# Replacing side chains on a minibinder for a bacterial response regulator domain

The starting design is an 83-residue minibinder of three helices, which lays mainly its first two against the target, a bacterial response regulatory domain-containing protein.

Target sequence: MKILIAEDDVMTRVILQEMLSEVGTTHGVENGREAIDVFTRALHDKDPFDLVCLDIMMPELNGQDALVRIRKIEEDMGVIPEYQVKVIMITALSDPENIMKAHVEGRCEAYMTKPVKMNNLLDQIKKLGLVVSYSF

Starting design: PSPREMFERMVRLMRRIMRRLARVARNERHHEVAYEGMLVLLEELREKYGSDPELREDFRRFEREFYRFMRRLLRALRRAARQ

Predicted complex (target, then binder):
Amino acid sequence: MKILIAEDDVMTRVILQEMLSEVGTTHGVENGREAIDVFTRALHDKDPFDLVCLDIMMPELNGQDALVRIRKIEEDMGVIPEYQVKVIMITALSDPENIMKAHVEGRCEAYMTKPVKMNNLLDQIKKLGLVVSYSF
Amino acid sequence: PSPREMFERMVRLMRRIMRRLARVARNERHHEVAYEGMLVLLEELREKYGSDPELREDFRRFEREFYRFMRRLLRALRRAARQ
Repeated sequence: MKILIAEDDVMTRVILQEMLSEVGTTHGVENGREAIDVFTRALHDKDPFDLVCLDIMMPELNGQDALVRIRKIEEDMGVIPEYQVKVIMITALSDPENIMKAHVEGRCEAYMTKPVKMNNLLDQIKKLGLVVSYSF
Repeated sequence: PSPREMFERMVRLMRRIMRRLARVARNERHHEVAYEGMLVLLEELREKYGSDPELREDFRRFEREFYRFMRRLLRALRRAARQ
């Protein structure tokens, strides 16, 4: 499983990368623009990501805007919904309005608050239909 | 996998995180979110294994190691913030 992680805080990014390294190969970036660039390159190279973890609050381009652009790129390249990348939005924000916005406008499949629990992360990945080898 | 295998895998994961955070903390200032994230990982480990008769002593041993690391991390972050 190939995983993209967008998180601007380096220590939080380290924690997420190590947690997710238990289920796949990780690529970490520090903002939404880099996330789009890396995602797009992988898609063009025919080696796409299976999972993207986006922090909502990032400098330059926030995670919700990054998700909208990623979905547009997939649509423009003819990726049908069944093959579109699975997305988990991760945030310090627990405001119901932000949660609702992420689900309705961004079309993310999952939403998690920081700090991220390992059990919850693994459960969300399984619910998305991704293979988790960690379950042995 | 056995409960012992799962426990040991989680401890190895947490030790990897601790080593990487120690390197990063020398160059970073305000990481209260990372500190809280580590405490949550320890609490997850405690909930699963802290009362297991076969693992509770191993957990307590790791818990002492973990808090020694967290005290060192906090001191390093405070020193960086003063510079």

On binder helix 1, Leu13, Ile17 and Leu21 cover a nonpolar strip that includes target Met11, Val14, Ile15 and Met19, while Arg9, Arg16 and Arg20 form salt bridges with target Glu18 and Glu22. Helix 2 runs from target Asp9 across to target Lys117, Met118 and Asn119.

All structures and binding effects here come from computation, not experiment. Each design is made from the best so far, called the reference, and compared with it. Replacements are always in the binder.

1. What does Met10Phe do? Predicted binding is essentially unchanged. The methionine on helix 1 only grazes target Met118 and Tyr134, whereas the phenylalanine rests against target Phe136. Pairing the two rings brings no clear benefit here, and the starting design remains the reference.

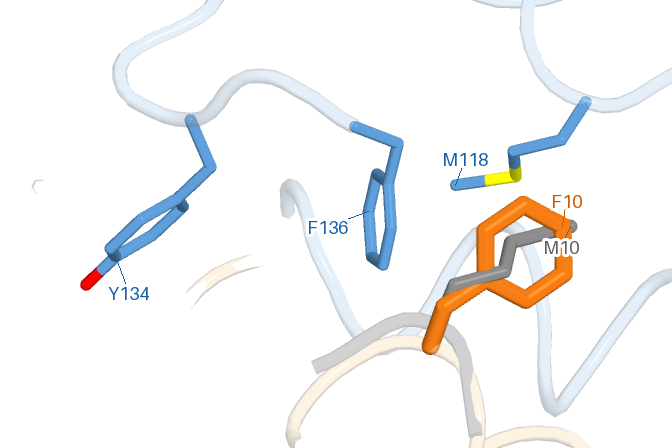
Met10Phe near target Met118, Tyr134 and Phe136, with the old side chain gray, the new one orange and target residues blue. Throughout, dashed lines are the polar contacts of just the one model drawn; the discussion ignores those that don't recur across predictions.

2. How does Arg20Leu fare? Computed binding goes down. Leucine still lies against target Val14 and Glu18, but cannot reproduce the arginine's hydrogen bond to target Gln17 or its salt bridge with Glu18. Nonpolar contact alone seems insufficient at this helix 1 position.

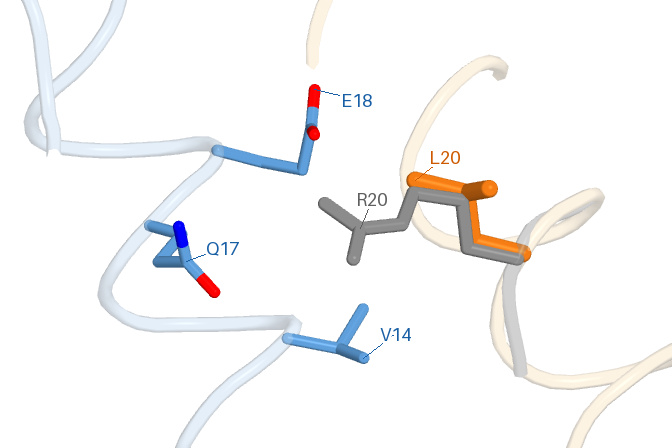
Arg20Leu with target Val14, Gln17 and Glu18.

3. What comes of Arg16Tyr + Leu21Arg + Glu36Asp? The result is a large predicted loss, and the binder cannot be placed reliably. In the reference, Arg16 pairs with target Glu18 and Glu22, Leu21 covers target Met11, Val14 and Ile15, and Glu36 brushes target Pro115. Removing salt bridges and putting a charge on a nonpolar patch could both contribute.

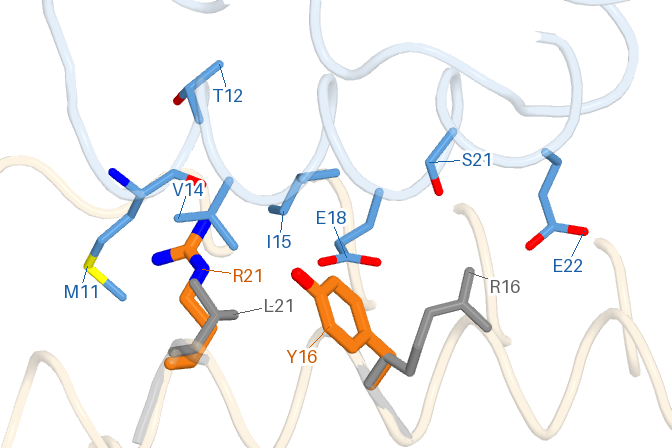
Leu21Arg and Arg16Tyr laid onto the reference pose, with target Met11, Val14, Ile15, Glu18 and Glu22.

4. What about Met10Phe + Glu57Arg? Computed binding goes up, and this design becomes the reference. Phe10 again meets target Phe136, while position 57 on helix 3 has no lasting target contact with either side chain. Since Met10Phe alone is neutral, Glu57Arg appears to help, by itself or together with Phe10, though the contacts do not show how.

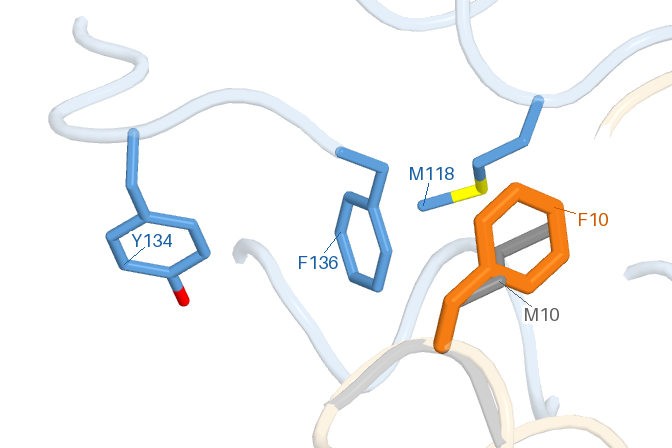
Met10Phe beside target Met118, Tyr134 and Phe136.

5. Does Phe10Leu + Val40Ser + Leu73Ile change the picture? Predicted binding is greatly reduced. Leu10 still reaches target Phe136, but Ser40 on helix 2 keeps only target Pro115, where valine also meets target Lys117. On helix 3, both position 73 and Leu77 lose target Met11. Thinner nonpolar packing at two sites may be responsible.

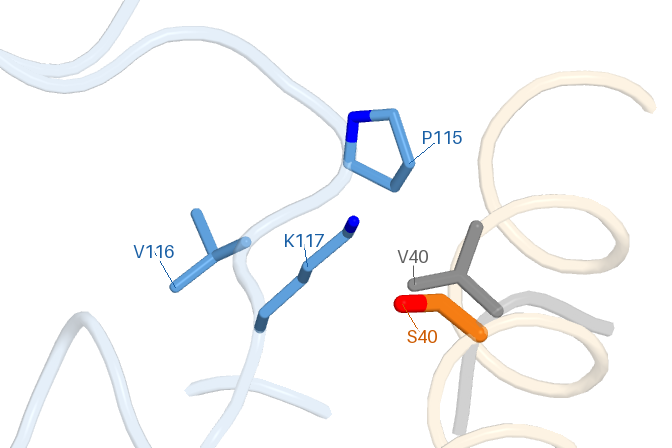
Val40Ser with target Pro115, Val116 and Lys117.

6. What happens with Arg16Ala + Val24Tyr? There is a predicted loss. Tyr24, at the end of helix 1, adds target Val14 to the valine's contact with target Val10. Ala16, however, gives up salt bridges to target Glu18 and Glu22 and a hydrogen bond to target Ser21. These losses plausibly outweigh the added packing, although contacts on the other helices also shift.

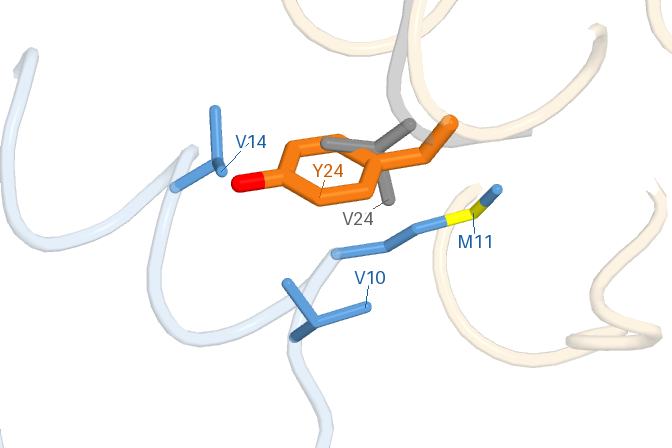
Val24Tyr with target Val10, Met11 and Val14.

7. Where does Met6Arg + Val33Thr + Glu36Arg lead? Predicted binding is improved, and all three replacements are carried forward. Arg6 on helix 1 settles against target Phe136, which methionine only skims. On helix 2, position 33 still meets target Lys114 and position 36 still hardly reaches target Pro115. The new packing or the added positive charge may help, but no single replacement can be credited.

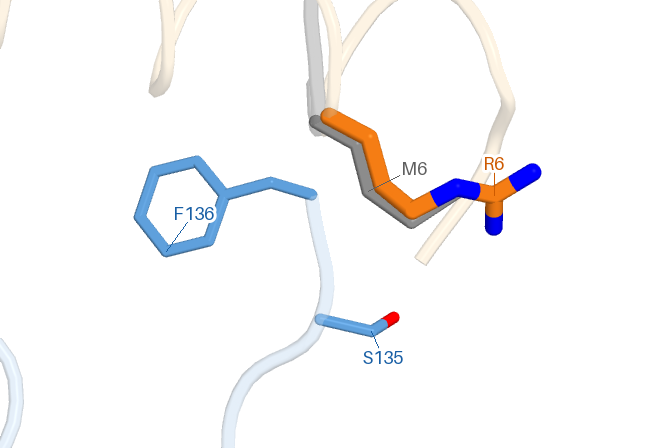
Met6Arg beside target Ser135 and Phe136.

8. How does Leu13Ile + Glu28Ile + Val40Leu compare? Computed binding goes down sharply. Ile13 keeps target Glu18 and Met118 but exchanges target Met19 for Glu22 and Phe136, and binder Leu21 loses target Ile15. Ile28 removes a negative charge near target Asp9, while Leu40 keeps the valine's partners. Differently shaped side chains may fit the nonpolar strip less well, but the contacts give no clear cause for so large a drop.

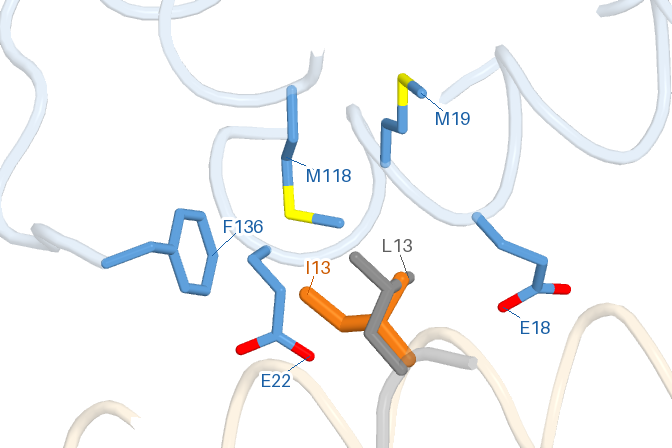
Leu13Ile among target Glu18, Met19, Glu22, Met118 and Phe136.

9. What follows from Leu13Val + Leu41Val + Glu44Leu? The predicted loss is large, with no dependable bound arrangement. Both original leucines touch target Met19, which the shorter valines may struggle to reach. Glu44 on helix 2 hydrogen-bonds to the backbone of target Met118 and Asn119, something a leucine side chain cannot do.

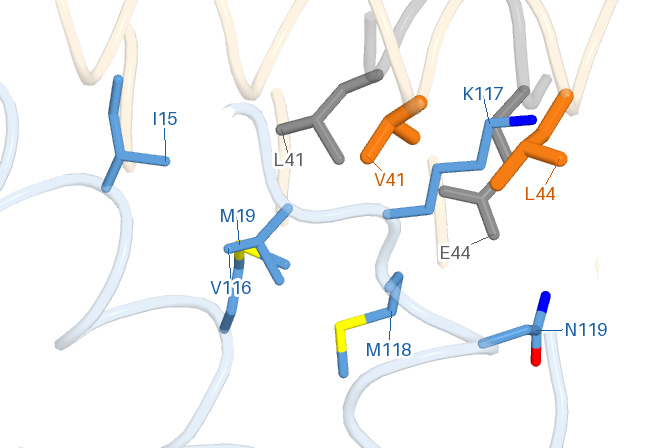
Glu44Leu and Leu41Val laid onto the reference pose, with target Met19, Lys117, Met118 and Asn119.

10. What is the effect of His30Asp? It brings a predicted gain and gives a new reference. The histidine on helix 2 has no consistent partner, whereas aspartate lies against target Met11. It also sits near the like-charged target Asp9, from which binder Glu28 withdraws. Meanwhile Leu13 gains target Glu22 and Phe136, and Arg16 hydrogen-bonds to the backbone of target Glu18, so the benefit may come from a subtle reseating of the binder.

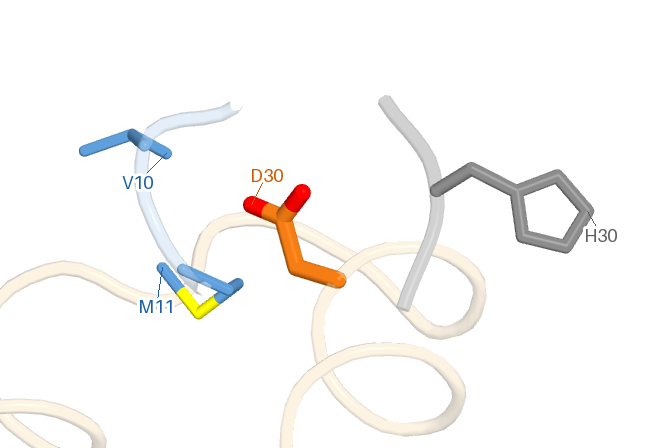
His30Asp with target Val10 and Met11.

11. How does the binder respond to Leu13Asp + Gly37Met + Glu44Arg? Predicted binding is much reduced, and its position becomes uncertain. Asp13 puts an acid where leucine sits among target Glu18, Met19, Glu22 and Met118. Met37 adds bulk where glycine lies close to target Ile15 and Pro115, and Arg44 reverses the charge beside target Lys117. Any of these could be disruptive.

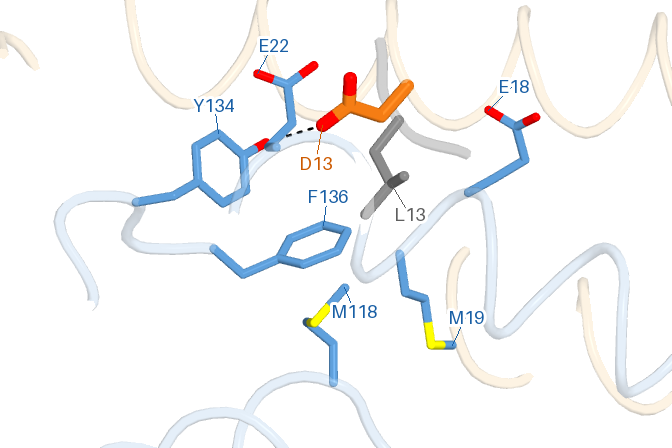
Leu13Asp among target Glu18, Met19, Glu22, Met118 and Phe136.

12. What does Glu44Leu do alone? Computed binding goes down steeply. Glutamate lies along target Lys117 and Met118 and hydrogen-bonds to the backbone of target Met118 and Asn119, as well as to the Asn119 side chain. Leucine merely touches that asparagine, and binder Arg16 and Ile17 also lose contacts. This single replacement suggests that the carboxylate anchors helix 2.

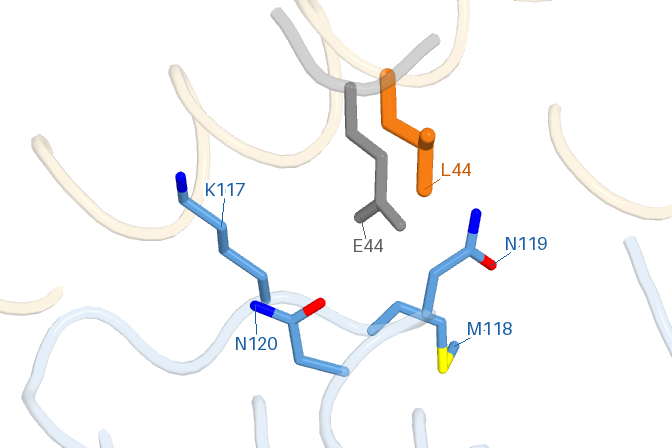
Glu44Leu with target Lys117, Met118, Asn119 and Asn120.

13. And Ile17Ser + Arg26Lys? This design shows a large predicted loss. Ser17 retains target Glu18 but loses the isoleucine's contact with target Ile15, and binder Asp30 leaves target Met11. In the loop, Lys26 gives up only a glancing contact with target Val10. Lost packing at position 17 is the likelier cause, though it is not tested separately.

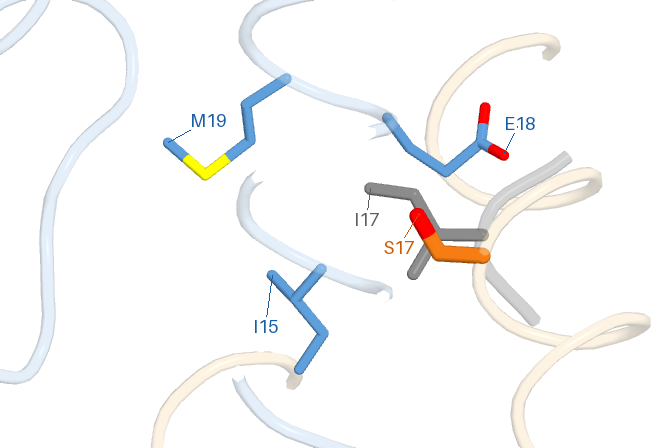
Ile17Ser with target Ile15, Glu18 and Met19.

14. How does Arg9Asn + Arg36Phe + Lys48Glu turn out? Predicted binding is reduced. Asn9 loses the salt bridge with target Glu22 and contact with target Tyr134, but hydrogen-bonds to the backbone of target Ser135. Phe36, like arginine, scarcely meets target Pro115. Glu48 on helix 2 loses the lysine's packing and hydrogen bond with target Phe136. The lost contacts or the more negative charge may account for the drop.

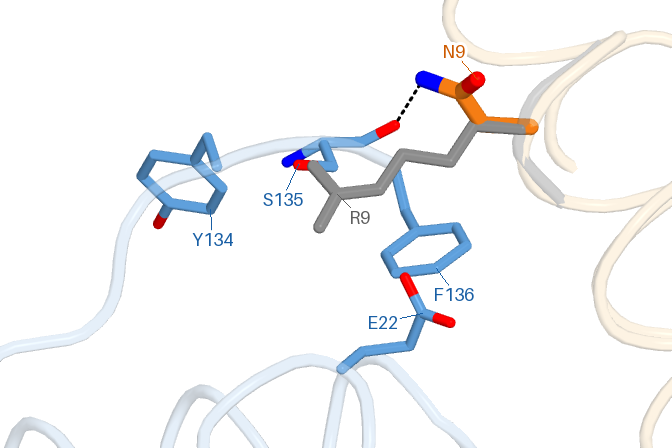
Arg9Asn with target Glu22, Tyr134, Ser135 and Phe136.

15. What about Arg9His? Computed binding stays about level, so the reference stands. Histidine keeps target Tyr134 and Phe136 and replaces the salt bridge to target Glu22 with a hydrogen bond and packing. A full positive charge appears dispensable here.

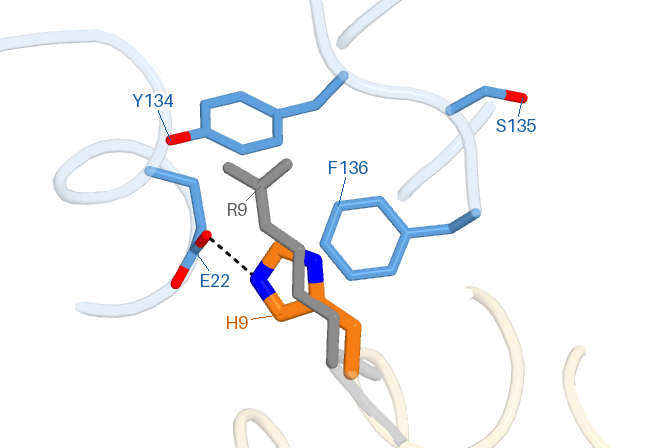
Arg9His with target Glu22, Tyr134, Ser135 and Phe136.

16. What results from Arg9Asn + Ile17His + Arg26Met? Computed binding goes far down, and no trustworthy placement emerges. In the reference, Arg9 pairs with target Glu22, Ile17 rests on target Ile15 and Glu18, and Arg26 just brushes target Val10. A polar ring may suit position 17 poorly, as serine seems to, but Arg9Asn also appears in an earlier predicted loss.

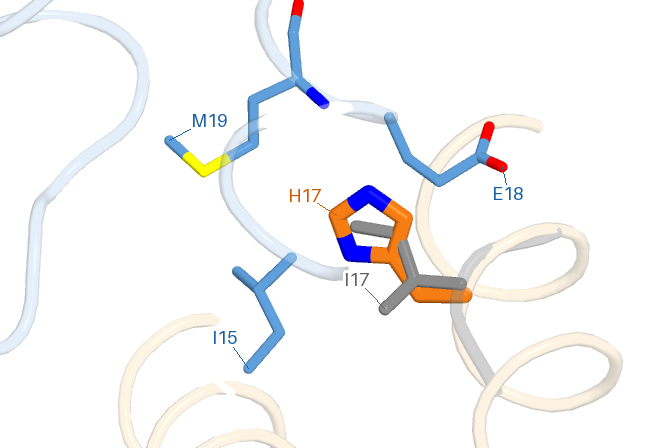
Ile17His laid onto the reference pose, with target Ile15, Glu18 and Met19.

The best overall is design 10, which carries Met6Arg + Met10Phe + His30Asp + Val33Thr + Glu36Arg + Glu57Arg. Its predicted binding is greatly improved over the start, and its interface is modelled with confidence.

Final design: PSPRERFERFVRLMRRIMRRLARVARNERDHETAYRGMLVLLEELREKYGSDPELRRDFRRFEREFYRFMRRLLRALRRAARQ

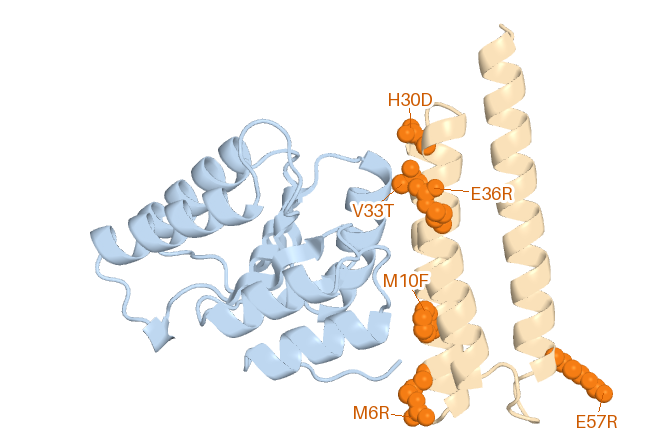
The final complex, with the target pale blue, the binder pale orange and side chains that differ from the start as orange spheres.

Against this target, the predictions favor a nonpolar core, with binder Leu13, Ile17, Leu21, Met38 and Leu41 covering target Met11, Val14, Ile15 and Met19, and binder Val40 on target Pro115 and Lys117. Beside that core they favor arginines at binder positions 16 and 20, facing the acidic patch of target Glu18 and Glu22, and a glutamate at 44 to accept hydrogen bonds from target Met118 and Asn119. Single replacements support Arg20 and Glu44, while the case for the others rests on combined replacements or contacts alone.

The predicted gains come from outside the core. The favored design has Asp30 against target Met11 and Arg6 and Phe10 against target Phe136, and binder position 9 accepts either arginine or histidine. The predictions argue against shortening or reshaping the core side chains, making them polar or charged, and trading the polar contacts of Arg16, Arg20 or Glu44 for nonpolar packing.